# Side-chain replacements in a minibinder against a bacterial nucleotidyltransferase domain-containing protein

The starting design is a 94-residue minibinder that lays its fourth and fifth helices against a bacterial nucleotidyltransferase domain-containing protein. All structures and effects on binding described here are computed, not measured in a laboratory.

Target sequence: MKNDLVKMILYGSCARGEFKEHSDVDIALLTKGSRTDSWKYNDKIDEVATKLAMKYFAIVNFVLLPYDEFEEKKSWYGYFKNIDKEGIKLYG

Starting design: SRLNLLRREVMSMSDAEARRKGYEAARRLREALRREDPREGKRIAKELRIYVDRLKNDKQILYLIVGLMEVFIEMGEYGKAERFLQYFIDVLLN

Folding the sequences together gives this model.
């Protein structure tokens, strides 16, 4: 996964400053390659999410997005547009 | 700047030295979080990124964790930031 990850973006209620005690943390992982190529990362992502929830008491929802598709569609596709508009870059 | 000086300094560090320096900085960050000092907390979090840049492994998860800490410090959620800090330490030492 090291060279495939282009960007990490926090979005959703935490990015909007609407965080509540039990609110989920929404993270978009923008990766090189197609959506089908991203399946190889699902086990690692699930491991990290499980550790965060069980050991560190933080619920983090990860979504894998193709970087090129995100850059192409973020100007008009509402879901990507919201991530781009409100998102806080954590990495990239 | 002071961060630029540190970036140059870490170029000569071994992976083990950078991990040790990162652990020392993480301890200082924990104290800043317990004092609820967001300015110092954010400053130390930036220092942690510089040590993470030096590491051979674990960069991506450590960048994620530091980014989350910075956001929760900005929100005044010091308890959550400390939970992420513990995860940072656990990754750094393993």
């Amino acid at each position: 996964m090291k060279n495939d990850l282009v960007k990490m973006i926090l979005y959703g209620s935490c990015a909007r400053g609407e965080f509540k005690e039990h609110s989920d943390v929404d993270i978009a992982l923008l990766t090189k390659g197609s959506r089908t190529d991203s399946w190889k990362y699902n086990d690692k992502i699930d491991e990290v999410a499980t550790k965060l929830a069980m050991k560190y008491f933080a619920i983090v929802n990860f979504v894998l997005l193709p970087y090129d598709e995100f850059e192409e569609k973020k100007s008009w596709y509402g879901y990507f547009k919201n991530i781009d508009k409100e998102g806080i870059k954590l990495y990239g | 700047s002071r961060l630029n000086l540190l970036r140059r300094e870490v170029m000569s560090m071994s992976d083990a030295e950078a991990r040790r320096k990162g652990y020392e900085a993480a301890r200082r960050l924990r104290e800043a979080l317990r004092r609820e000092d967001p300015r110092e907390g954010k400053r130390i979090a930036k220092e942690l990124r510089i040590y993470v840049d030096r590491l051979k492994n674990d960069k991506q998860i450590l960048y994620l964790i530091v980014g989350l800490m910075e956001v929760f410090i900005e929100m005044g959620e010091y308890g959550k930031a400390e939970r992420f800090l513990q995860y940072f330490i656990d990754v750094l030492l393993n």

On binder helix 4, Leu64, Leu68 and Val71 meet hydrophobic residues of the target's strands, while Phe72 and Met75 gather around a loop residue, target Phe19. On helix 5, Phe84, Tyr87 and Asp90 face the target's helical Leu52, Lys55 and Tyr56. Each trial alters the binder that ranks best so far, called the current lead.

## Trial 1: arginine 49 to tryptophan

Changing arginine 49 to tryptophan makes predicted affinity fall sharply. The arginine, on helix 3, hydrogen-bonds to the backbone of target Leu90, which a rigid indole may be unable to reach. The variant has no reliable pose.

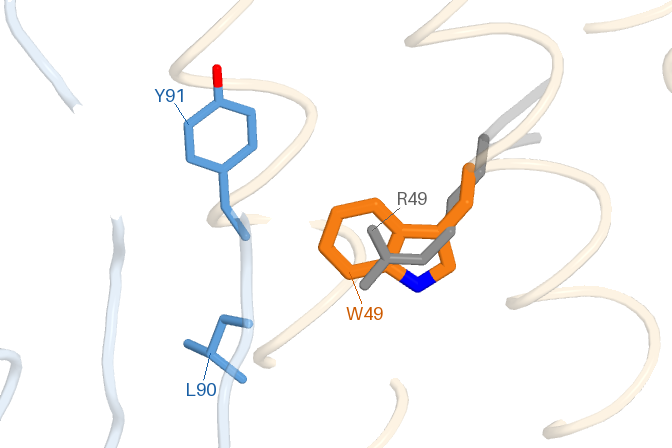
Arginine 49 to tryptophan, with the old side chain gray, the new one orange, and target Leu90 and Tyr91 blue. Throughout, dashed lines are the polar contacts of just the one model drawn; the text follows the consensus of the predictions, so the two can differ.

## Trial 2: tyrosine 87 to threonine

The tyrosine 87 to threonine variant comes out behind in the prediction. The ring rests against target Leu52 and Tyr56, and threonine is probably too short to cover them, though the variant's placement is uncertain.

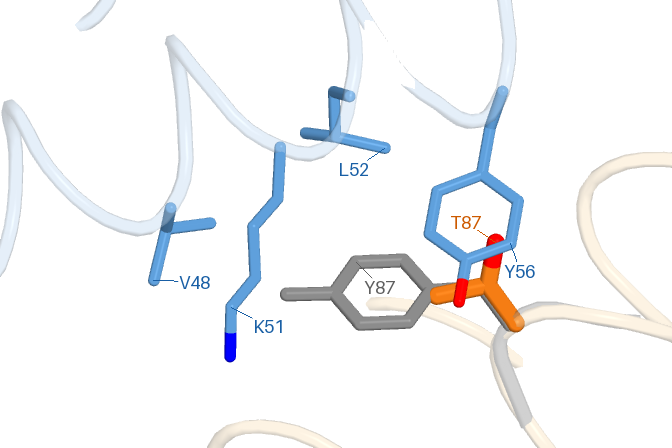
Tyrosine 87 to threonine, overlaid on the earlier pose beside target Leu52 and Tyr56.

## Trial 3: glutamine 60 to asparagine, lysine 80 to tyrosine

With glutamine 60 to asparagine and lysine 80 to tyrosine, the modelled interaction gets much stronger. On helix 4, the shorter Asn60 gives up hydrogen bonds to the backbone of target Met1 and Lys2 but still touches Leu5. On helix 5, Tyr80 keeps the lysine's contact with target Phe19 and adds Ala58. An aromatic ring plausibly suits that nonpolar patch, but neither replacement is tested alone. Both are carried forward.

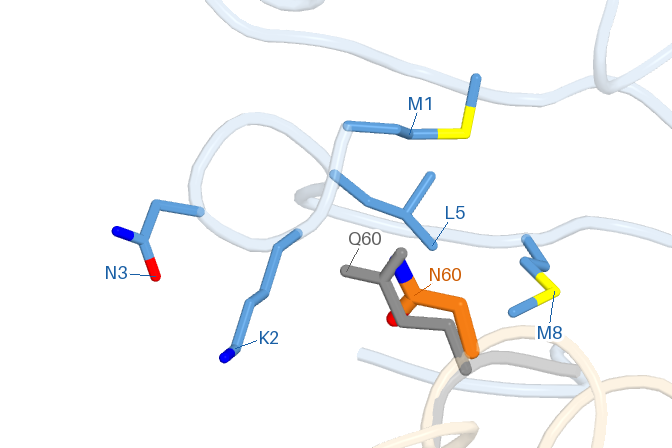
Glutamine 60 to asparagine near target Met1, Lys2 and Leu5.

## Trial 4: tyrosine 63 to leucine, tyrosine 87 to arginine

Pairing tyrosine 63 to leucine with tyrosine 87 to arginine is predicted to be highly damaging. In the current lead, Tyr63 on helix 4 meets target Tyr91, and binder Tyr87 covers target Lys51, Leu52 and Tyr56. Losing both rings and putting positive charge beside a lysine could each contribute. No dependable pose emerges.

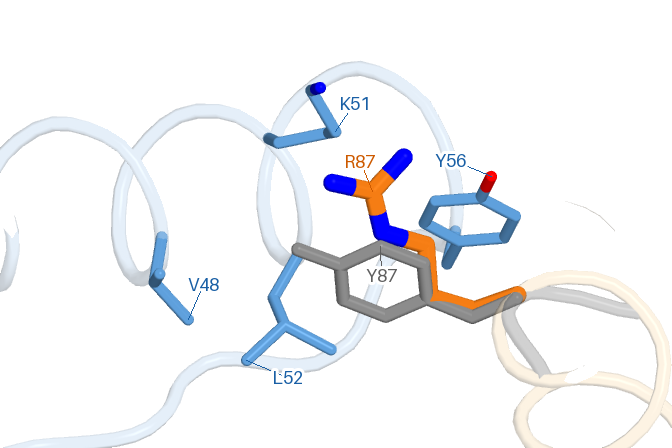
Tyrosine 87 to arginine, overlaid on the earlier pose beside target Lys51, Leu52 and Tyr56.

## Trial 5: phenylalanine 72 to leucine

The phenylalanine 72 to leucine variant is predicted to bind far more weakly. Leucine still touches target Phe19, but binder Ile61 leaves target Val48 while new contacts form elsewhere. The loop may prefer an aromatic partner, although the contacts alone do not explain so large a drop.

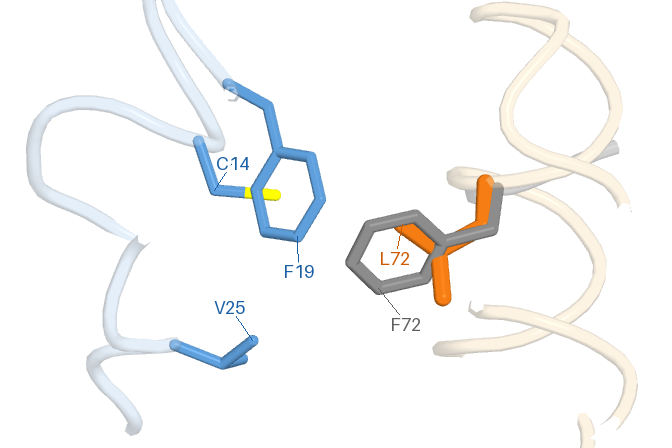
Phenylalanine 72 to leucine among target Cys14, Phe19 and Val25.

## Trial 6: tyrosine 87 to valine, aspartate 90 to glutamine

Predicted affinity falls steeply with tyrosine 87 to valine and aspartate 90 to glutamine. Binder Asp90 forms a salt bridge with target Lys55 and a hydrogen bond to Tyr56. Neutral glutamine cannot keep the salt bridge, and valine offers less surface than the ring. Either loss may matter, and the variant cannot be placed with confidence.

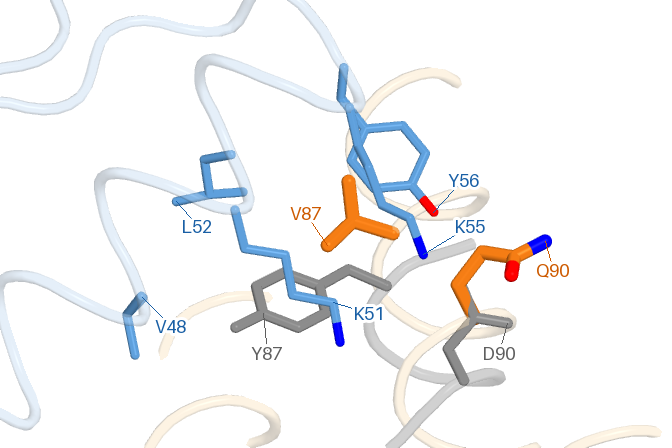
Tyrosine 87 to valine and aspartate 90 to glutamine by target Leu52, Lys55 and Tyr56.

## Trial 7: leucine 68 to phenylalanine

Leucine 68 to phenylalanine comes out far behind in the prediction. The leucine sits against target Leu90 on a strand, where a larger ring may not fit. Without a trustworthy pose, crowding remains an inference.

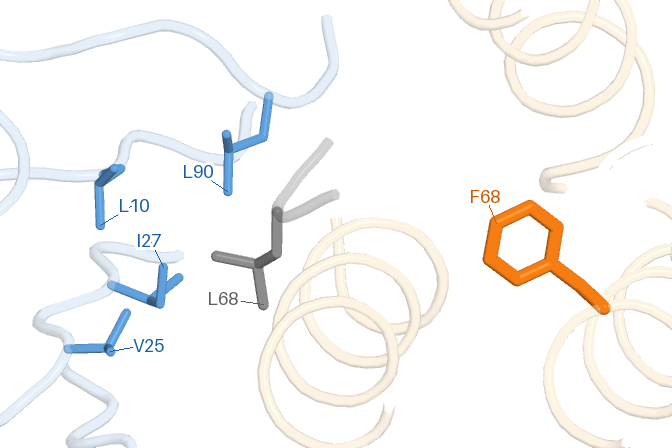
Leucine 68 to phenylalanine, overlaid on the earlier pose near target Ile27 and Leu90.

## Trial 8: leucine 64 to phenylalanine

The modelled interaction gets much weaker on changing leucine 64 to phenylalanine. Leucine nestles among target Met8, Ile27 and Phe62, whereas the ring keeps only Met8. Binder Arg49 also loses its hydrogen bond, suggesting that the extra bulk shifts the binder on the strands.

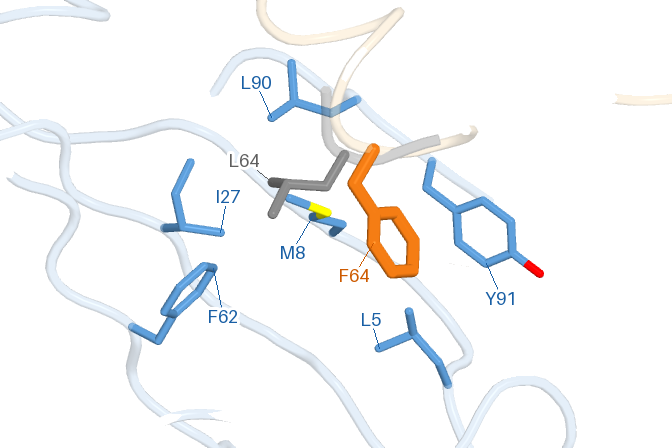
Leucine 64 to phenylalanine with target Met8, Ile27 and Phe62.

## Trial 9: tyrosine 87 to alanine

Trimming tyrosine 87 to alanine is predicted to be very damaging. Alanine retains contact with target Tyr56 but no longer reaches Lys51 or Leu52. Like the threonine result, this suggests that the target helix needs a broad side chain across it.

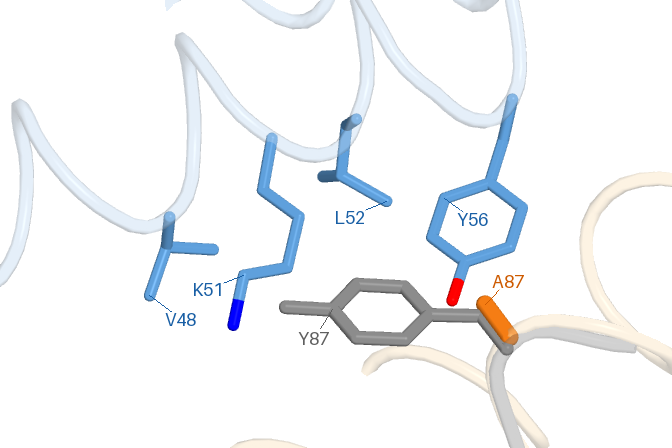
Tyrosine 87 to alanine facing target Lys51, Leu52 and Tyr56.

## Trial 10: valine 71 to leucine

With valine 71 to leucine, predicted affinity falls a long way. Both side chains touch target Leu10, and binder Phe84 even gains target Val60, so the contacts leave this result unexplained.

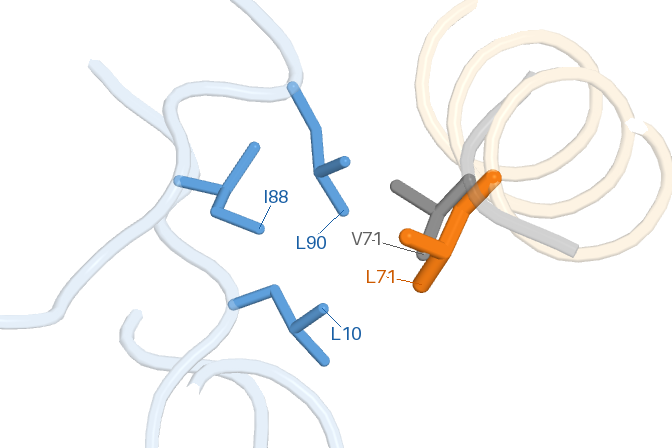
Valine 71 to leucine near target Leu10, Ile88 and Leu90.

## Trial 11: glycine 67 to lysine, glutamate 77 to tyrosine

A variant combining glycine 67 to lysine and glutamate 77 to tyrosine is predicted to bind much more weakly. Binder loop position 77 touches target Phe19 either way. On helix 4, Gly67 only grazes target Leu90, while lysine presses against it. Despite gains elsewhere, binder Arg49, Tyr63 and Val71 lose their strand contacts. The lysine may wedge the surfaces apart, but its effect is not isolated.

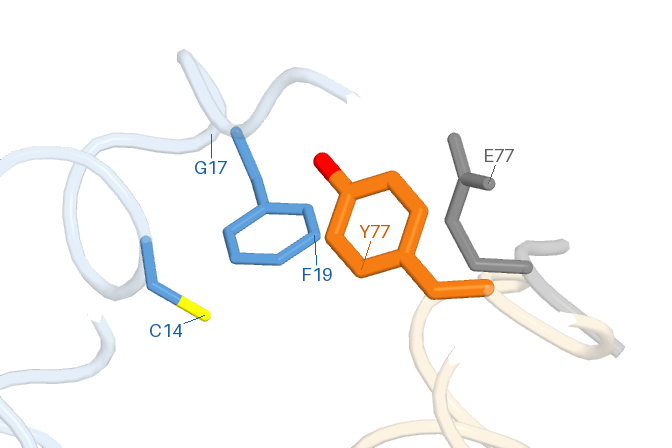
Glutamate 77 to tyrosine beside target Cys14, Gly17 and Phe19.

## Trial 12: asparagine 60 to isoleucine, phenylalanine 72 to valine

Asparagine 60 to isoleucine with phenylalanine 72 to valine comes out far behind in the prediction. Ile60 adds contacts with target Lys2 and Tyr91, but binder Val72 loses target Phe19, and binder Leu68 leaves target Leu90. The missing ring is a plausible cause given trial 5, though both replacements may contribute.

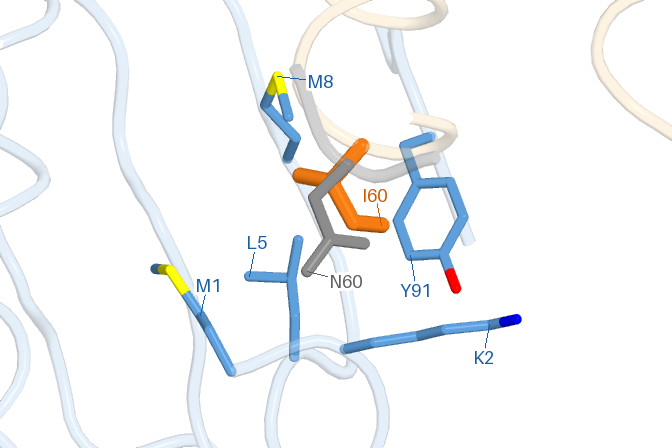
Asparagine 60 to isoleucine near target Lys2, Leu5 and Tyr91.

## Trial 13: tyrosine 63 to arginine

Changing tyrosine 63 to arginine makes predicted affinity rise. Arginine still lies against target Tyr91, and its flat, charged tip may suit that aromatic ring. Elsewhere, binder Asn60 gains a hydrogen bond to target Asn3, and binder Leu68 reaches target Ile27. This variant becomes the current lead.

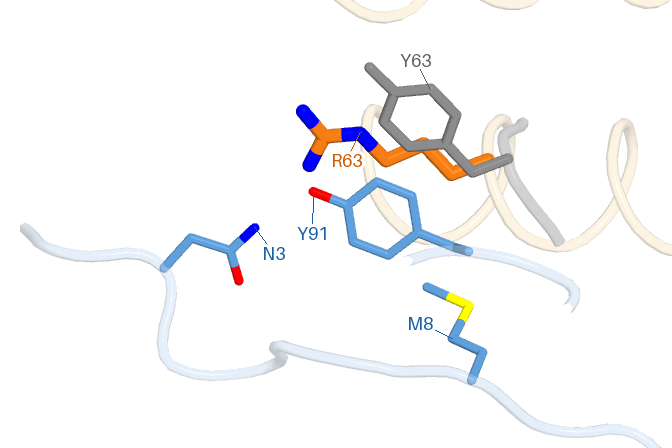
Tyrosine 63 to arginine with target Asn3, Met8 and Tyr91.

## Trial 14: asparagine 60 to alanine, glycine 67 to leucine

Together, asparagine 60 to alanine and glycine 67 to leucine make the modelled interaction far weaker. Alanine lacks the amide that bonds to target Asn3, and leucine adds bulk next to target Leu90. Crowding would fit trial 11, but the pose is unreliable and the two effects cannot be separated.

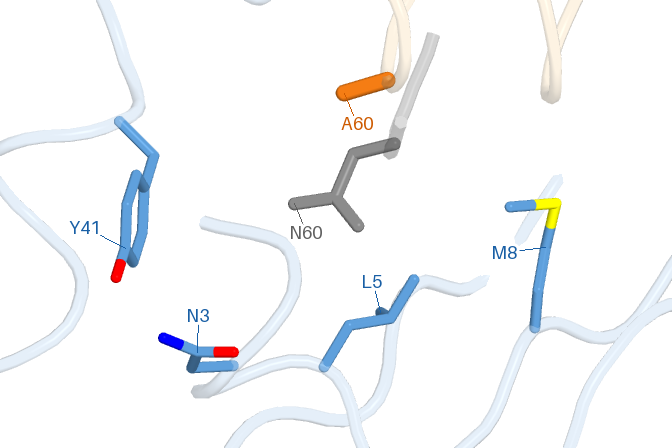
Asparagine 60 to alanine near target Asn3 and Leu5.

## Trial 15: aspartate 53 to glutamate

Aspartate 53 to glutamate is predicted to be advantageous. On helix 3, the aspartate makes no consistent contact, while glutamate, one methylene longer, just brushes target Tyr91. So light a touch does not fully explain the gain. The replacement joins the current lead.

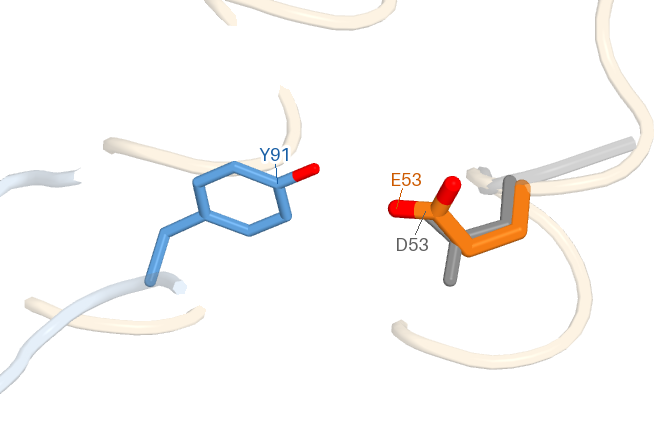
Aspartate 53 to glutamate beside target Tyr91.

## Trial 16: asparagine 60 to methionine

The asparagine 60 to methionine variant is predicted to bind more weakly. Methionine keeps the contact with target Leu5 and extends to Tyr41, so added contact is not enough. A compact polar side chain may simply fit better near the target's N-terminus.

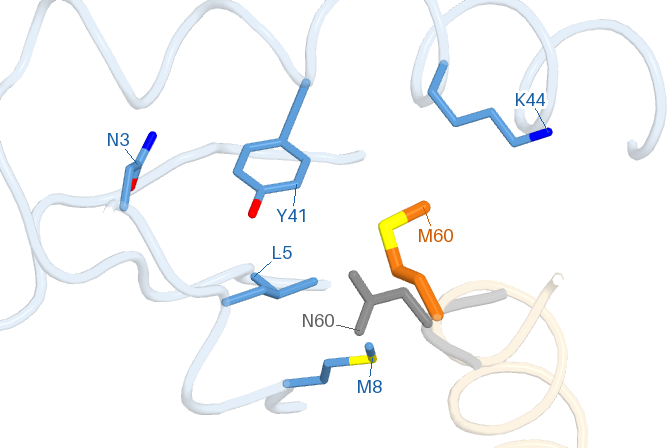
Asparagine 60 to methionine with target Asn3, Leu5 and Tyr41.

## Trial 17: arginine 63 to leucine

Predicted affinity falls sharply with arginine 63 to leucine. In the current lead, the arginine both touches target Tyr91 and hydrogen-bonds to it. Leucine keeps only the touch, and binder Leu68 loses target Ile27. The position seems to favor a long side chain with a polar end.

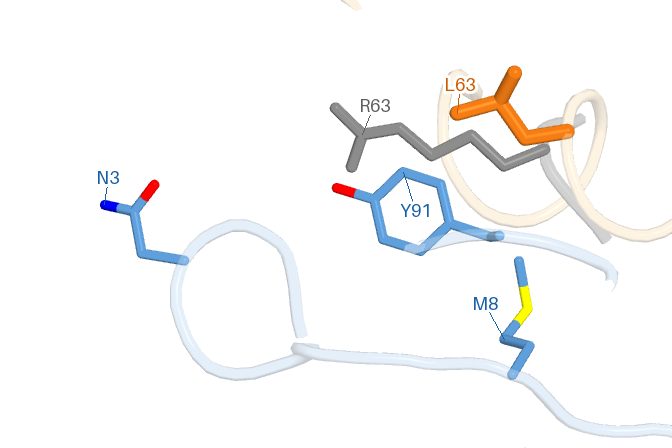
Arginine 63 to leucine near target Met8 and Tyr91.

## Trial 18: phenylalanine 72 to tryptophan

Phenylalanine 72 to tryptophan is predicted to be severely damaging. The binder adopts a different pose, with the indole against target Val48 instead of Phe19. The original site may be too small for a double ring.

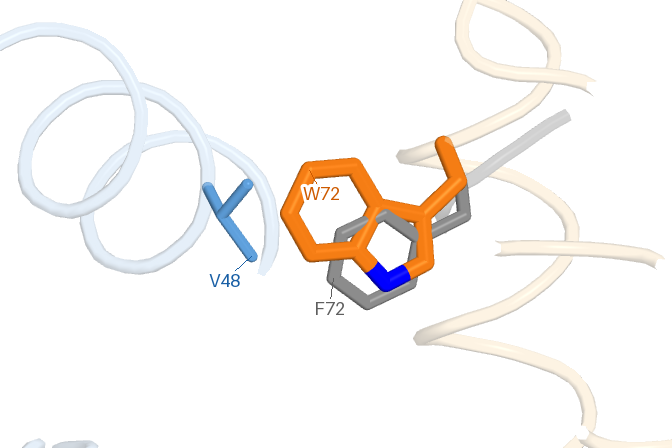
Phenylalanine 72 to tryptophan by target Val48, with the old binder overlaid on the new pose.

## Trial 19: arginine 83 to alanine, aspartate 90 to alanine

With arginine 83 to alanine and aspartate 90 to alanine, the modelled interaction gets much weaker. On helix 5, Arg83 forms a salt bridge with target Glu21 and a hydrogen bond to the Phe57 backbone, whereas alanine merely skims target Tyr56. Binder Ala90 loses the links to target Lys55 and Tyr56. These polar anchors probably matter, though their separate shares are unknown.

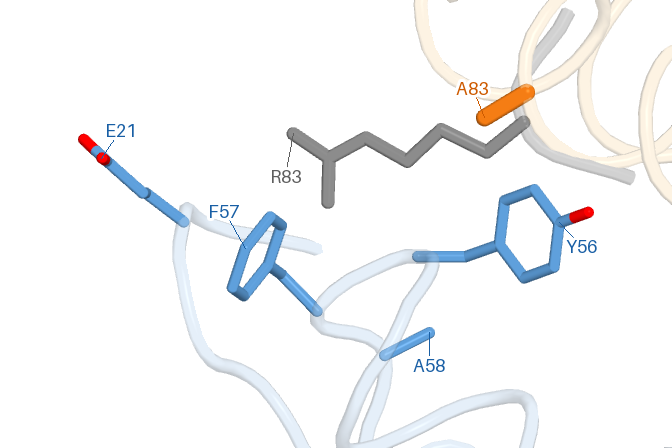
Arginine 83 to alanine near target Glu21, Tyr56 and Phe57.

## The best design and what the target wants

The best design comes from trial 15 and is far ahead of the start in the prediction. It carries aspartate 53 to glutamate, glutamine 60 to asparagine, tyrosine 63 to arginine and lysine 80 to tyrosine.

Final design: SRLNLLRREVMSMSDAEARRKGYEAARRLREALRREDPREGKRIAKELRIYVERLKNDKNILRLIVGLMEVFIEMGEYGYAERFLQYFIDVLLN

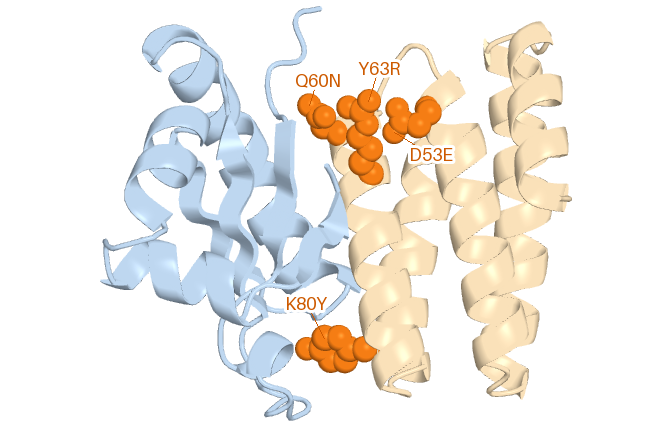
The final complex, with the target pale blue, the binder pale orange and side chains that differ from the start as orange spheres.

Against the target's strands, the predictions favor closely sized aliphatic side chains: binder Leu64, Leu68 and Val71, probably with Gly67 left small. Around target Leu90 and Tyr91, they favor long, charged ones: binder Arg49, Glu53 and Arg63. Target Phe19 is best served by binder Phe72, and nearby Tyr80 is favored in combination with the binder's compact Asn60. Helix 5 does best with Tyr87 spanning the target helix, flanked by salt bridges from binder Arg83 and Asp90.

The predictions disfavor extra bulk at binder positions 64, 68 and 71, a smaller or larger residue at 72, a short one at 87, tryptophan at 49, methionine at 60, leucine at 63, and removing both salt bridges.